Engineer: A phenylalanine lies along a long strand of our target, a Cro/CI family transcriptional regulator from Eikenella, and the starting minibinder gathers hydrophobic side chains around its ring.

The target sequence is MEKVPLLEYARKNGQYRTAKDLKISQGAVSKAISSGRNIFVYHKNGKLFAEEIRAFPVARHERREVG

The starting binder is DEEYFTLVLRAEIEEDSDDVNVRLTIYDPNGNALQYFSITFKYREDEDGDGSYDYDPFDLYLMIEEKFEDWILREIRKELRKRQ

Modelled complex:
Amino acid sequence: MEKVPLLEYARKNGQYRTAKDLKISQGAVSKAISSGRNIFVYHKNGKLFAEEIRAFPVARHERREVG
Amino acid sequence: DEEYFTLVLRAEIEEDSDDVNVRLTIYDPNGNALQYFSITFKYREDEDGDGSYDYDPFDLYLMIEEKFEDWILREIRKELRKRQ
């Protein structure tokens, strides 16, 4: 099953339909696209999936300030 | 040295269900799944079919950084120490 970037999904179906399909607000769709979130949409086994992939940089989250 | 673990948030949406099931999985740099948790967001419809959720499932990353950061770091630290 091919994963489709959220931007491409919304371009093909419109933001209103995309929001209904994903069961989120149209504002959330617009915000996700404009902020460039790494989100993919796909169908599998009769279900719709939306997947976001993000790096978690350990060093940045463990760093502590010194005075 | 920058070490990057990968967070994968996956929302599962059923056409005939009011719920959205969300799983967040932590992967190590080699792609091995270390740990996950799952939650379900409930969709509420108003009269006339206009509805909403308590919050956007894709904002889970904000919750992670504010509410689950210590948990994520503990799981990552455990794995890093095993690999010394």

How do they fit together?

Analyst: The structures are predictions, and every verdict on binding is likewise computed rather than measured. The binder's first strand pairs through backbone hydrogen bonds with the target strand from Leu48 to Val58. Binder Leu7, Ile72, Leu73 and Ile76 surround that ring, target Phe56, while binder Phe58 rests against target Ile24, Ile39 and Ala50. Each step alters the best binder so far, called the template, and is compared with it.

Engineer: What happens with D16N, Y53G and D59E?

Analyst: The design scores level with the template, which stays. Binder loop positions 16 and 53 have no lasting target contact before or after, and position 59 gives up only a faint touch on target Lys31.

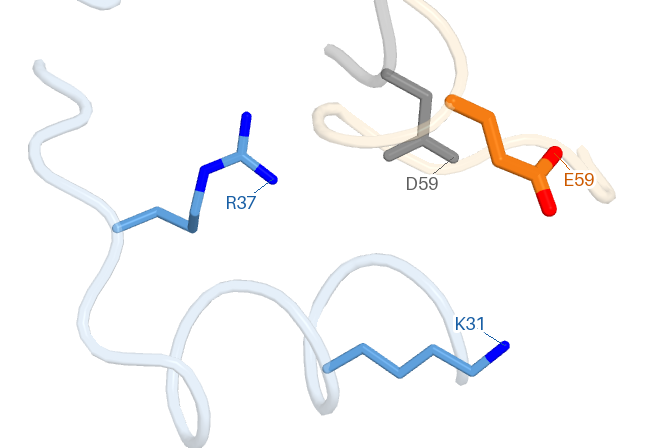
D59E is shown with target Lys31 and Arg37, the old side chain in gray, the new in orange and target residues in blue. These views use one predicted model apiece and draw its polar contacts as dashes; the text follows the consensus of the predictions, so the two can differ.

Engineer: And Y53E, Y61S and I72F?

Analyst: Predicted affinity is about the same, so none is kept. Binder Tyr61 lies against target Glu52 and Arg54, whereas serine hydrogen-bonds to target Arg37 and Glu52, perhaps an even trade. Binder Phe72 still meets target Phe56, although binder Leu73 and Ile76 leave that ring.

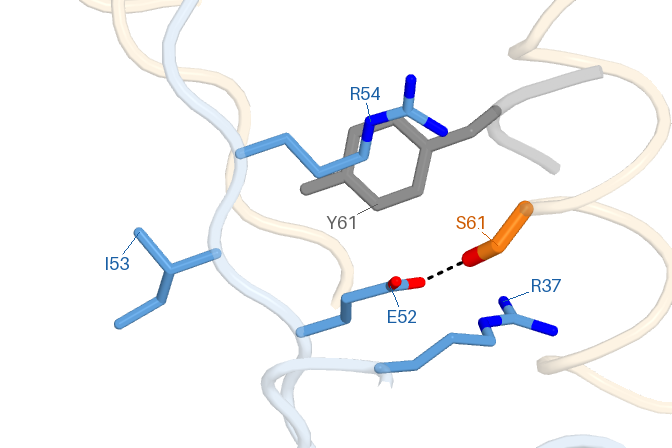
Y61S appears with target Arg37, Glu52, Ile53 and Arg54.

Engineer: What about E12D with R77P?

Analyst: That scores far below the template and is discarded. In the template, binder Glu12 and Arg77 form salt bridges with target Lys47 and Glu62, respectively. The variant cannot be placed reliably, so its contacts are unknown. Aspartate's shorter reach or proline's tendency to break helices could be responsible.

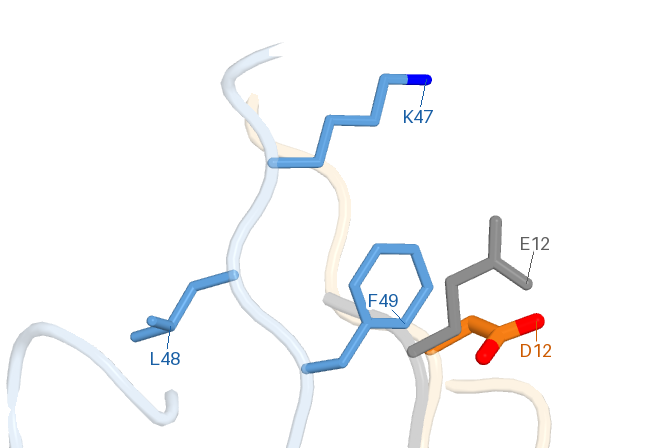
E12D is drawn with target Lys47, Leu48 and Phe49.

Engineer: How do Y4E, L7M and D56G fare?

Analyst: They are computed to be roughly neutral, and the template stands. Binder Met7 preserves leucine's backbone bond to target Arg54 and its contact with target Phe56, and adds packing against that arginine. Binder positions 4 and 56 lose touch with target Pro57 and Ile24, respectively.

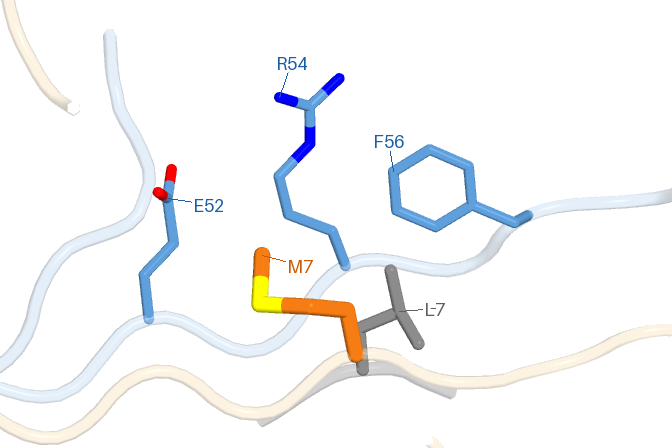
L7M is shown with target Glu52, Arg54 and Phe56.

Engineer: What do R10Y, Y53I and F58Q do?

Analyst: The modelled interaction gets weaker, so they are dropped. Binder Tyr10 lacks arginine's salt bridge to target Glu51 and hydrogen bond to target Tyr42. Binder Gln58 touches target Lys23 and Ile24 but loses target Ile39 and Ala50, plausibly because a polar amide suits that hydrophobic patch poorly. Either change could matter, while binder position 53 remains out of contact.

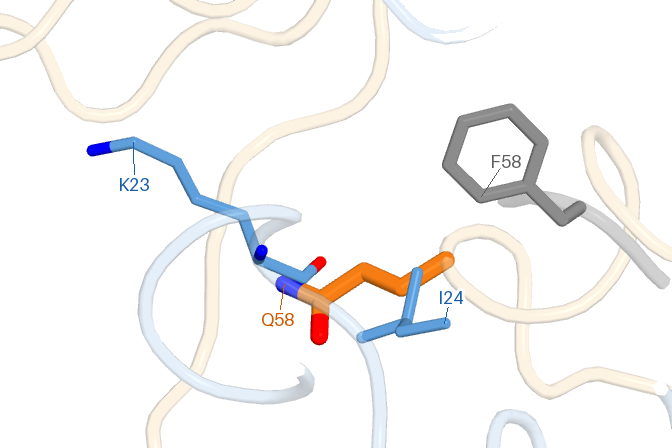
F58Q appears with target Lys23 and Ile24, the old binder overlaid on the new pose.

Engineer: And P57V with Y61M?

Analyst: This pair scores above the template and is carried forward. Binder Met61 contacts target Ala50 in place of target Glu52 and Arg54, and binder Val57 only grazes target Leu22 and Ile24. Binder Phe58 exchanges target Ala50 for target Leu6 and Ala32. A better seated ring may explain the gain, though neither change can be credited alone.

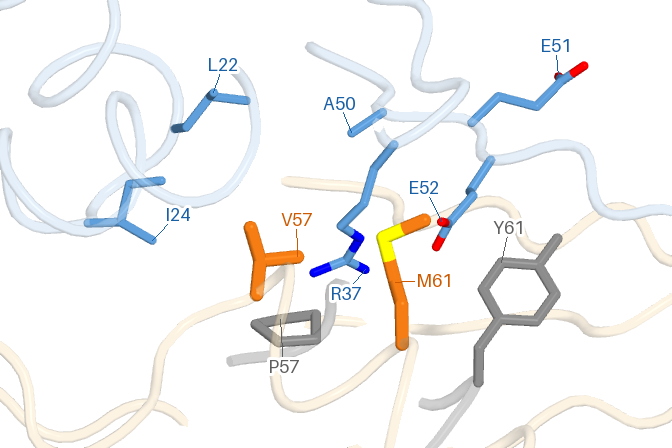
Y61M and P57V appear with target Leu22, Ile24, Arg37, Ala50 and Glu52, the old binder overlaid on the new pose.

Engineer: What comes of E3F, L7Y and M61R?

Analyst: Predicted affinity is much lower, and the template stays. Binder Arg61 brings positive charge near target Arg37 and Arg54, suggesting repulsion. Binder position 3 also loses its backbone bond to target Val58, while binder Tyr7 retains leucine's contacts.

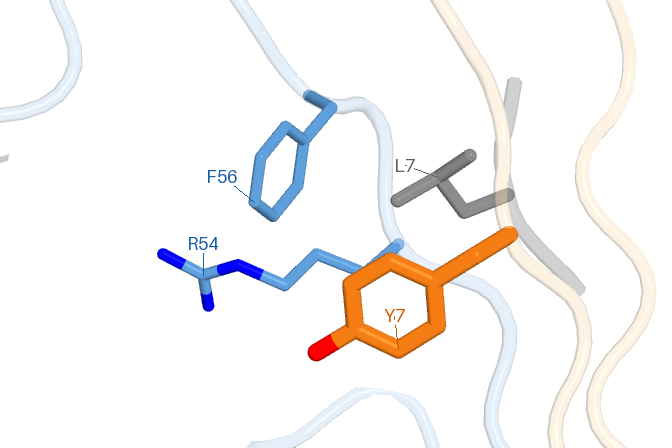
L7Y is drawn with target Arg54 and Phe56.

Engineer: How about L7I, R10W and I76N?

Analyst: They are computed to be strongly unfavorable and are not kept. Binder Ile7 holds leucine's contacts, and binder Trp10 meets target Glu51 instead of target Phe49. Binder Asn76 and Leu73 both lose target Phe56, so a polar residue in that hydrophobic cluster may be part of the cost.

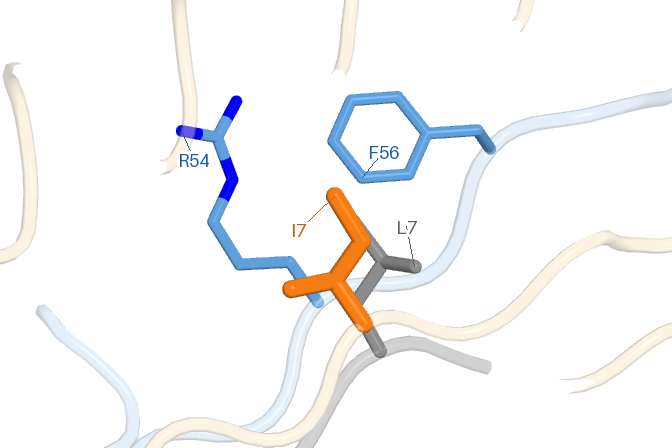
L7I is shown with target Arg54 and Phe56.

Engineer: What follows from D28T, D54Y and L62D?

Analyst: The modelled interaction gets stronger, making this the template. Where binder Leu62 simply leans on target Arg37, aspartate forms salt bridges with target Arg37 and Arg54, apparently outweighing the like charge of nearby target Glu52. This is the likeliest cause, though not isolated, since binder positions 28 and 54 make no stable target contact.

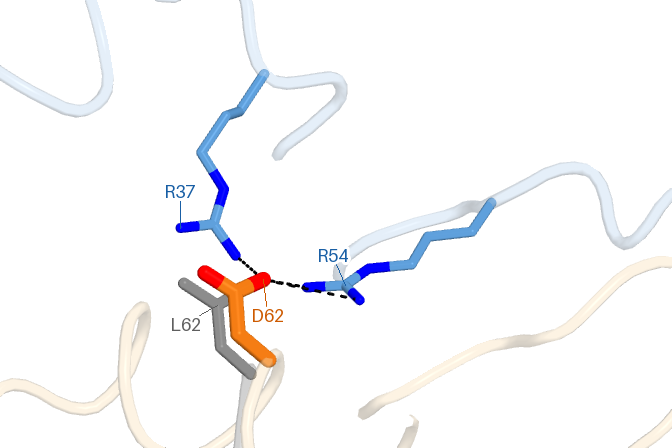
L62D appears with target Arg37 and Arg54.

Engineer: And V8I, R10Y and E15G?

Analyst: The result scores far below the template and is set aside. Binder position 10 moves from target Phe49 to target Glu51, position 8 stays against that glutamate, and position 15 still only brushes target Lys23. These small shifts do not explain so large a drop.

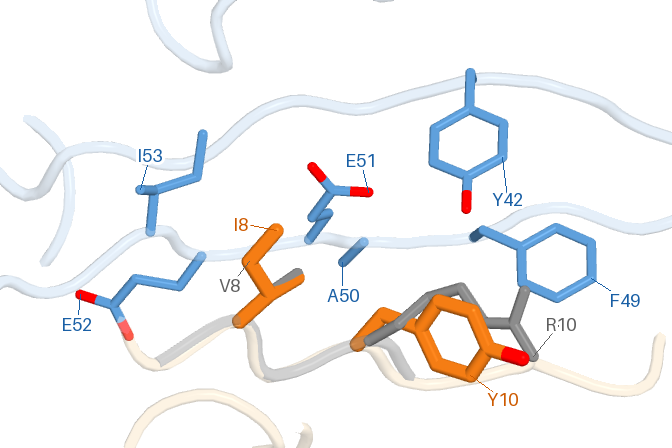
R10Y and V8I are drawn with target Tyr42, Phe49, Glu51 and Ile53.

Engineer: What about S17A with I76L?

Analyst: Predicted affinity is lower, so neither is kept. Binder positions 17 and 14 lose backbone hydrogen bonds with target Lys23, although binder Glu15 gains a salt bridge to it. Binder Leu76 keeps target Phe56 but loses target Val58. The cost could lie in either the loop or the helix.

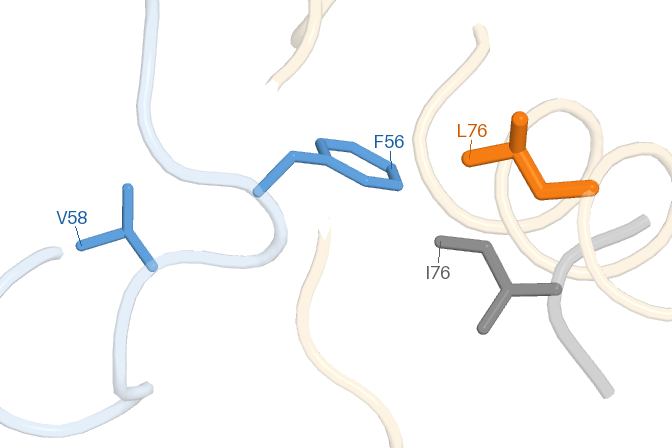
I76L is shown with target Phe56 and Val58.

Engineer: How do E3L, E47Y and Y55E turn out?

Analyst: They are computed to be favorable, and all enter the template. Binder Glu3 only skims the target, whereas Leu3 makes a backbone bond with target Val58 and lies against target Arg60. Binder Asp1 gains a backbone bond and a salt bridge with that arginine. Binder Tyr47 and Glu55 have no lasting target contact, so longer strand pairing is a plausible explanation.

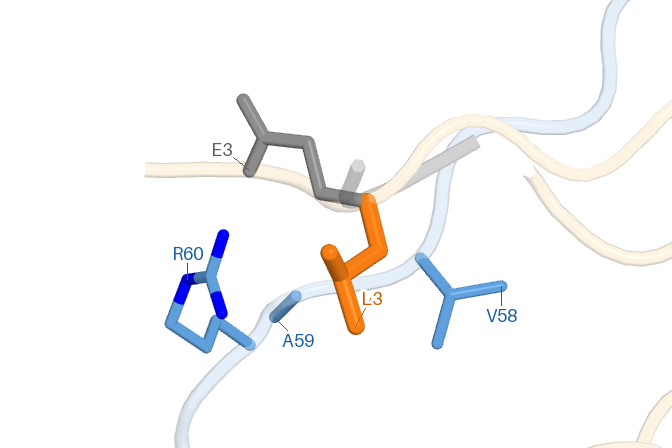
E3L appears with target Val58, Ala59 and Arg60.

Engineer: What happens with Y4Q, Y43V and E65Y?

Analyst: The modelled interaction gets weaker, and the template holds. Binder Tyr65 rests on target Arg54 and Phe56 but cannot make glutamate's salt bridge to the arginine. Binder Val43 loses tyrosine's hydrogen bond to the backbone of target Leu22, and binder position 4 shifts from target Pro57 to Ala55. This step alone cannot separate those effects.

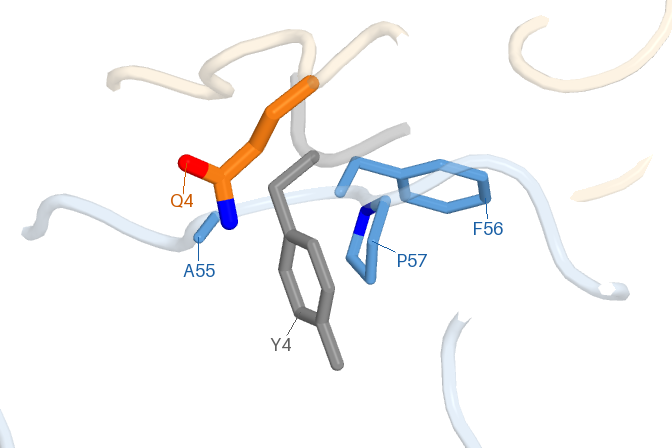
Y4Q is drawn with target Ala55, Phe56 and Pro57.

Engineer: And L3M, R10Q and E65W?

Analyst: That scores below the template and is dropped. Binder Met3 keeps the backbone pairing, and binder Gln10 hydrogen-bonds to target Tyr42 and Glu51 while leaving target Phe49. Salt bridges vanish between binder position 65 and target Arg54, and between binder Asp1 and target Arg60. Tryptophan's new contacts with target Glu52 apparently do not compensate.

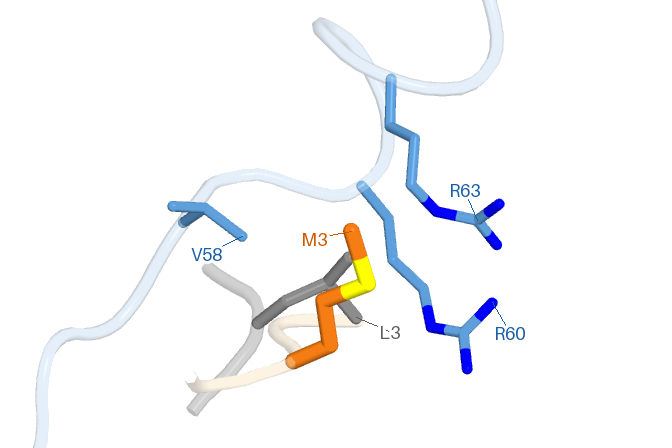
L3M is shown with target Val58, Arg60 and Arg63.

Engineer: What do V8I, Y43V and D50N do?

Analyst: Predicted affinity is essentially unchanged, so the template remains. Binder Ile8 adds target Ile53 to valine's contact with target Glu51, and binder position 50 stays out of contact. Binder Val43 again loses the bond to target Leu22, which therefore looks dispensable.

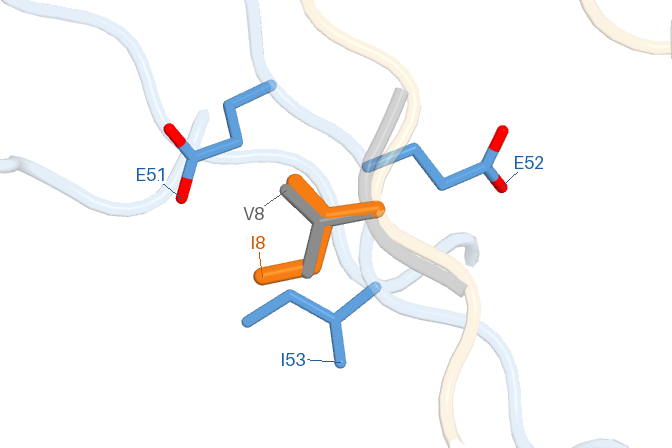
V8I appears with target Glu51, Glu52 and Ile53.

Engineer: How about L7V with K67L?

Analyst: The pair is computed to be unfavorable and is left out. Binder Val7 keeps leucine's contacts with target Arg54 and Phe56, and binder position 67 has no stable contact either way. Binder Asp1 loses its backbone bond to target Arg60, and binder Glu2 leaves target Pro57 and Val58. The strand's end may loosen, though the local contacts do not show why.

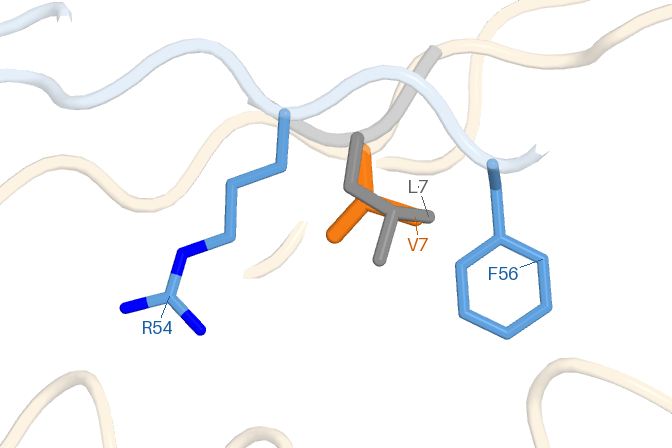
L7V is drawn with target Arg54 and Phe56.

Engineer: And Y4Q with V8I?

Analyst: The design scores about level with the template, which is retained. Binder Gln4 meets target Pro57 as tyrosine does, and binder Ile8 again reaches target Ile53. Since Y4Q and Y43V each appear in neutral steps, E65Y becomes the likeliest liability in the step combining them. Similarly, R10Y or E15G is a likelier cause than V8I of the large drop they share.

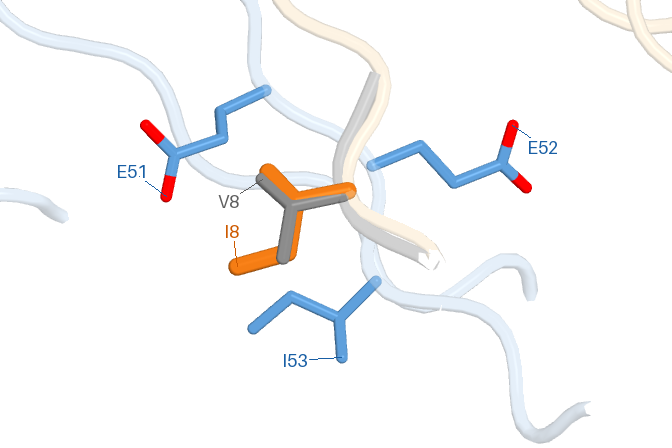
V8I is shown with target Glu51, Glu52 and Ile53.

Engineer: Which design is best overall?

Analyst: The template carrying E3L, D28T, E47Y, D54Y, Y55E, P57V, Y61M and L62D. It scores far above the starting binder, and its interface is predicted with confidence.

Its sequence is DELYFTLVLRAEIEEDSDDVNVRLTIYTPNGNALQYFSITFKYREDYDGDGSYYEDVFDLMDMIEEKFEDWILREIRKELRKRQ

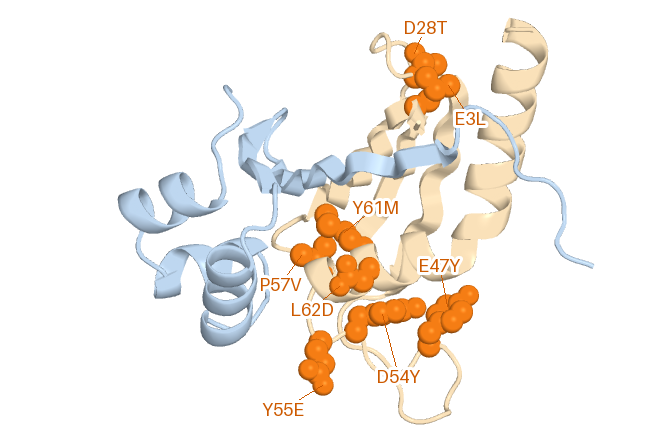
The whole final complex shows the target in pale blue and the binder in pale orange, with side chains that differ from the start as orange spheres.

Engineer: So what does this target want from a binder?

Analyst: The predictions favor a binder strand paired along the target from Leu48 to Arg60, with Asp1 and Leu3 securing one end. They also favor hydrophobic side chains at two sites: binder Leu7, Ile72, Leu73 and Ile76 around target Phe56, and binder Phe58 among target Leu6, Ile24, Ala32 and Ile39, with binder Val57 and Met61 nearby. Complementary charges complete the interface, with binder Asp62 facing target Arg37 and Arg54, binder Glu65 facing target Arg54, binder Glu12 facing target Lys47, and binder Arg77 facing target Glu62. Binder Arg10, against target Phe49 and Glu51, looks worth keeping, as every step replacing it scores below its template.

Because the changes come in groups, individual preferences remain inferences. Binder positions 4, 8 and 43 appear tolerant, and position 7 accepts methionine. On the binder, the predictions argue against positive charge at 61, polar amides at 58 or 76, aromatics at 65, tyrosine or beta-branched residues at 7, and proline at 77 in the helix.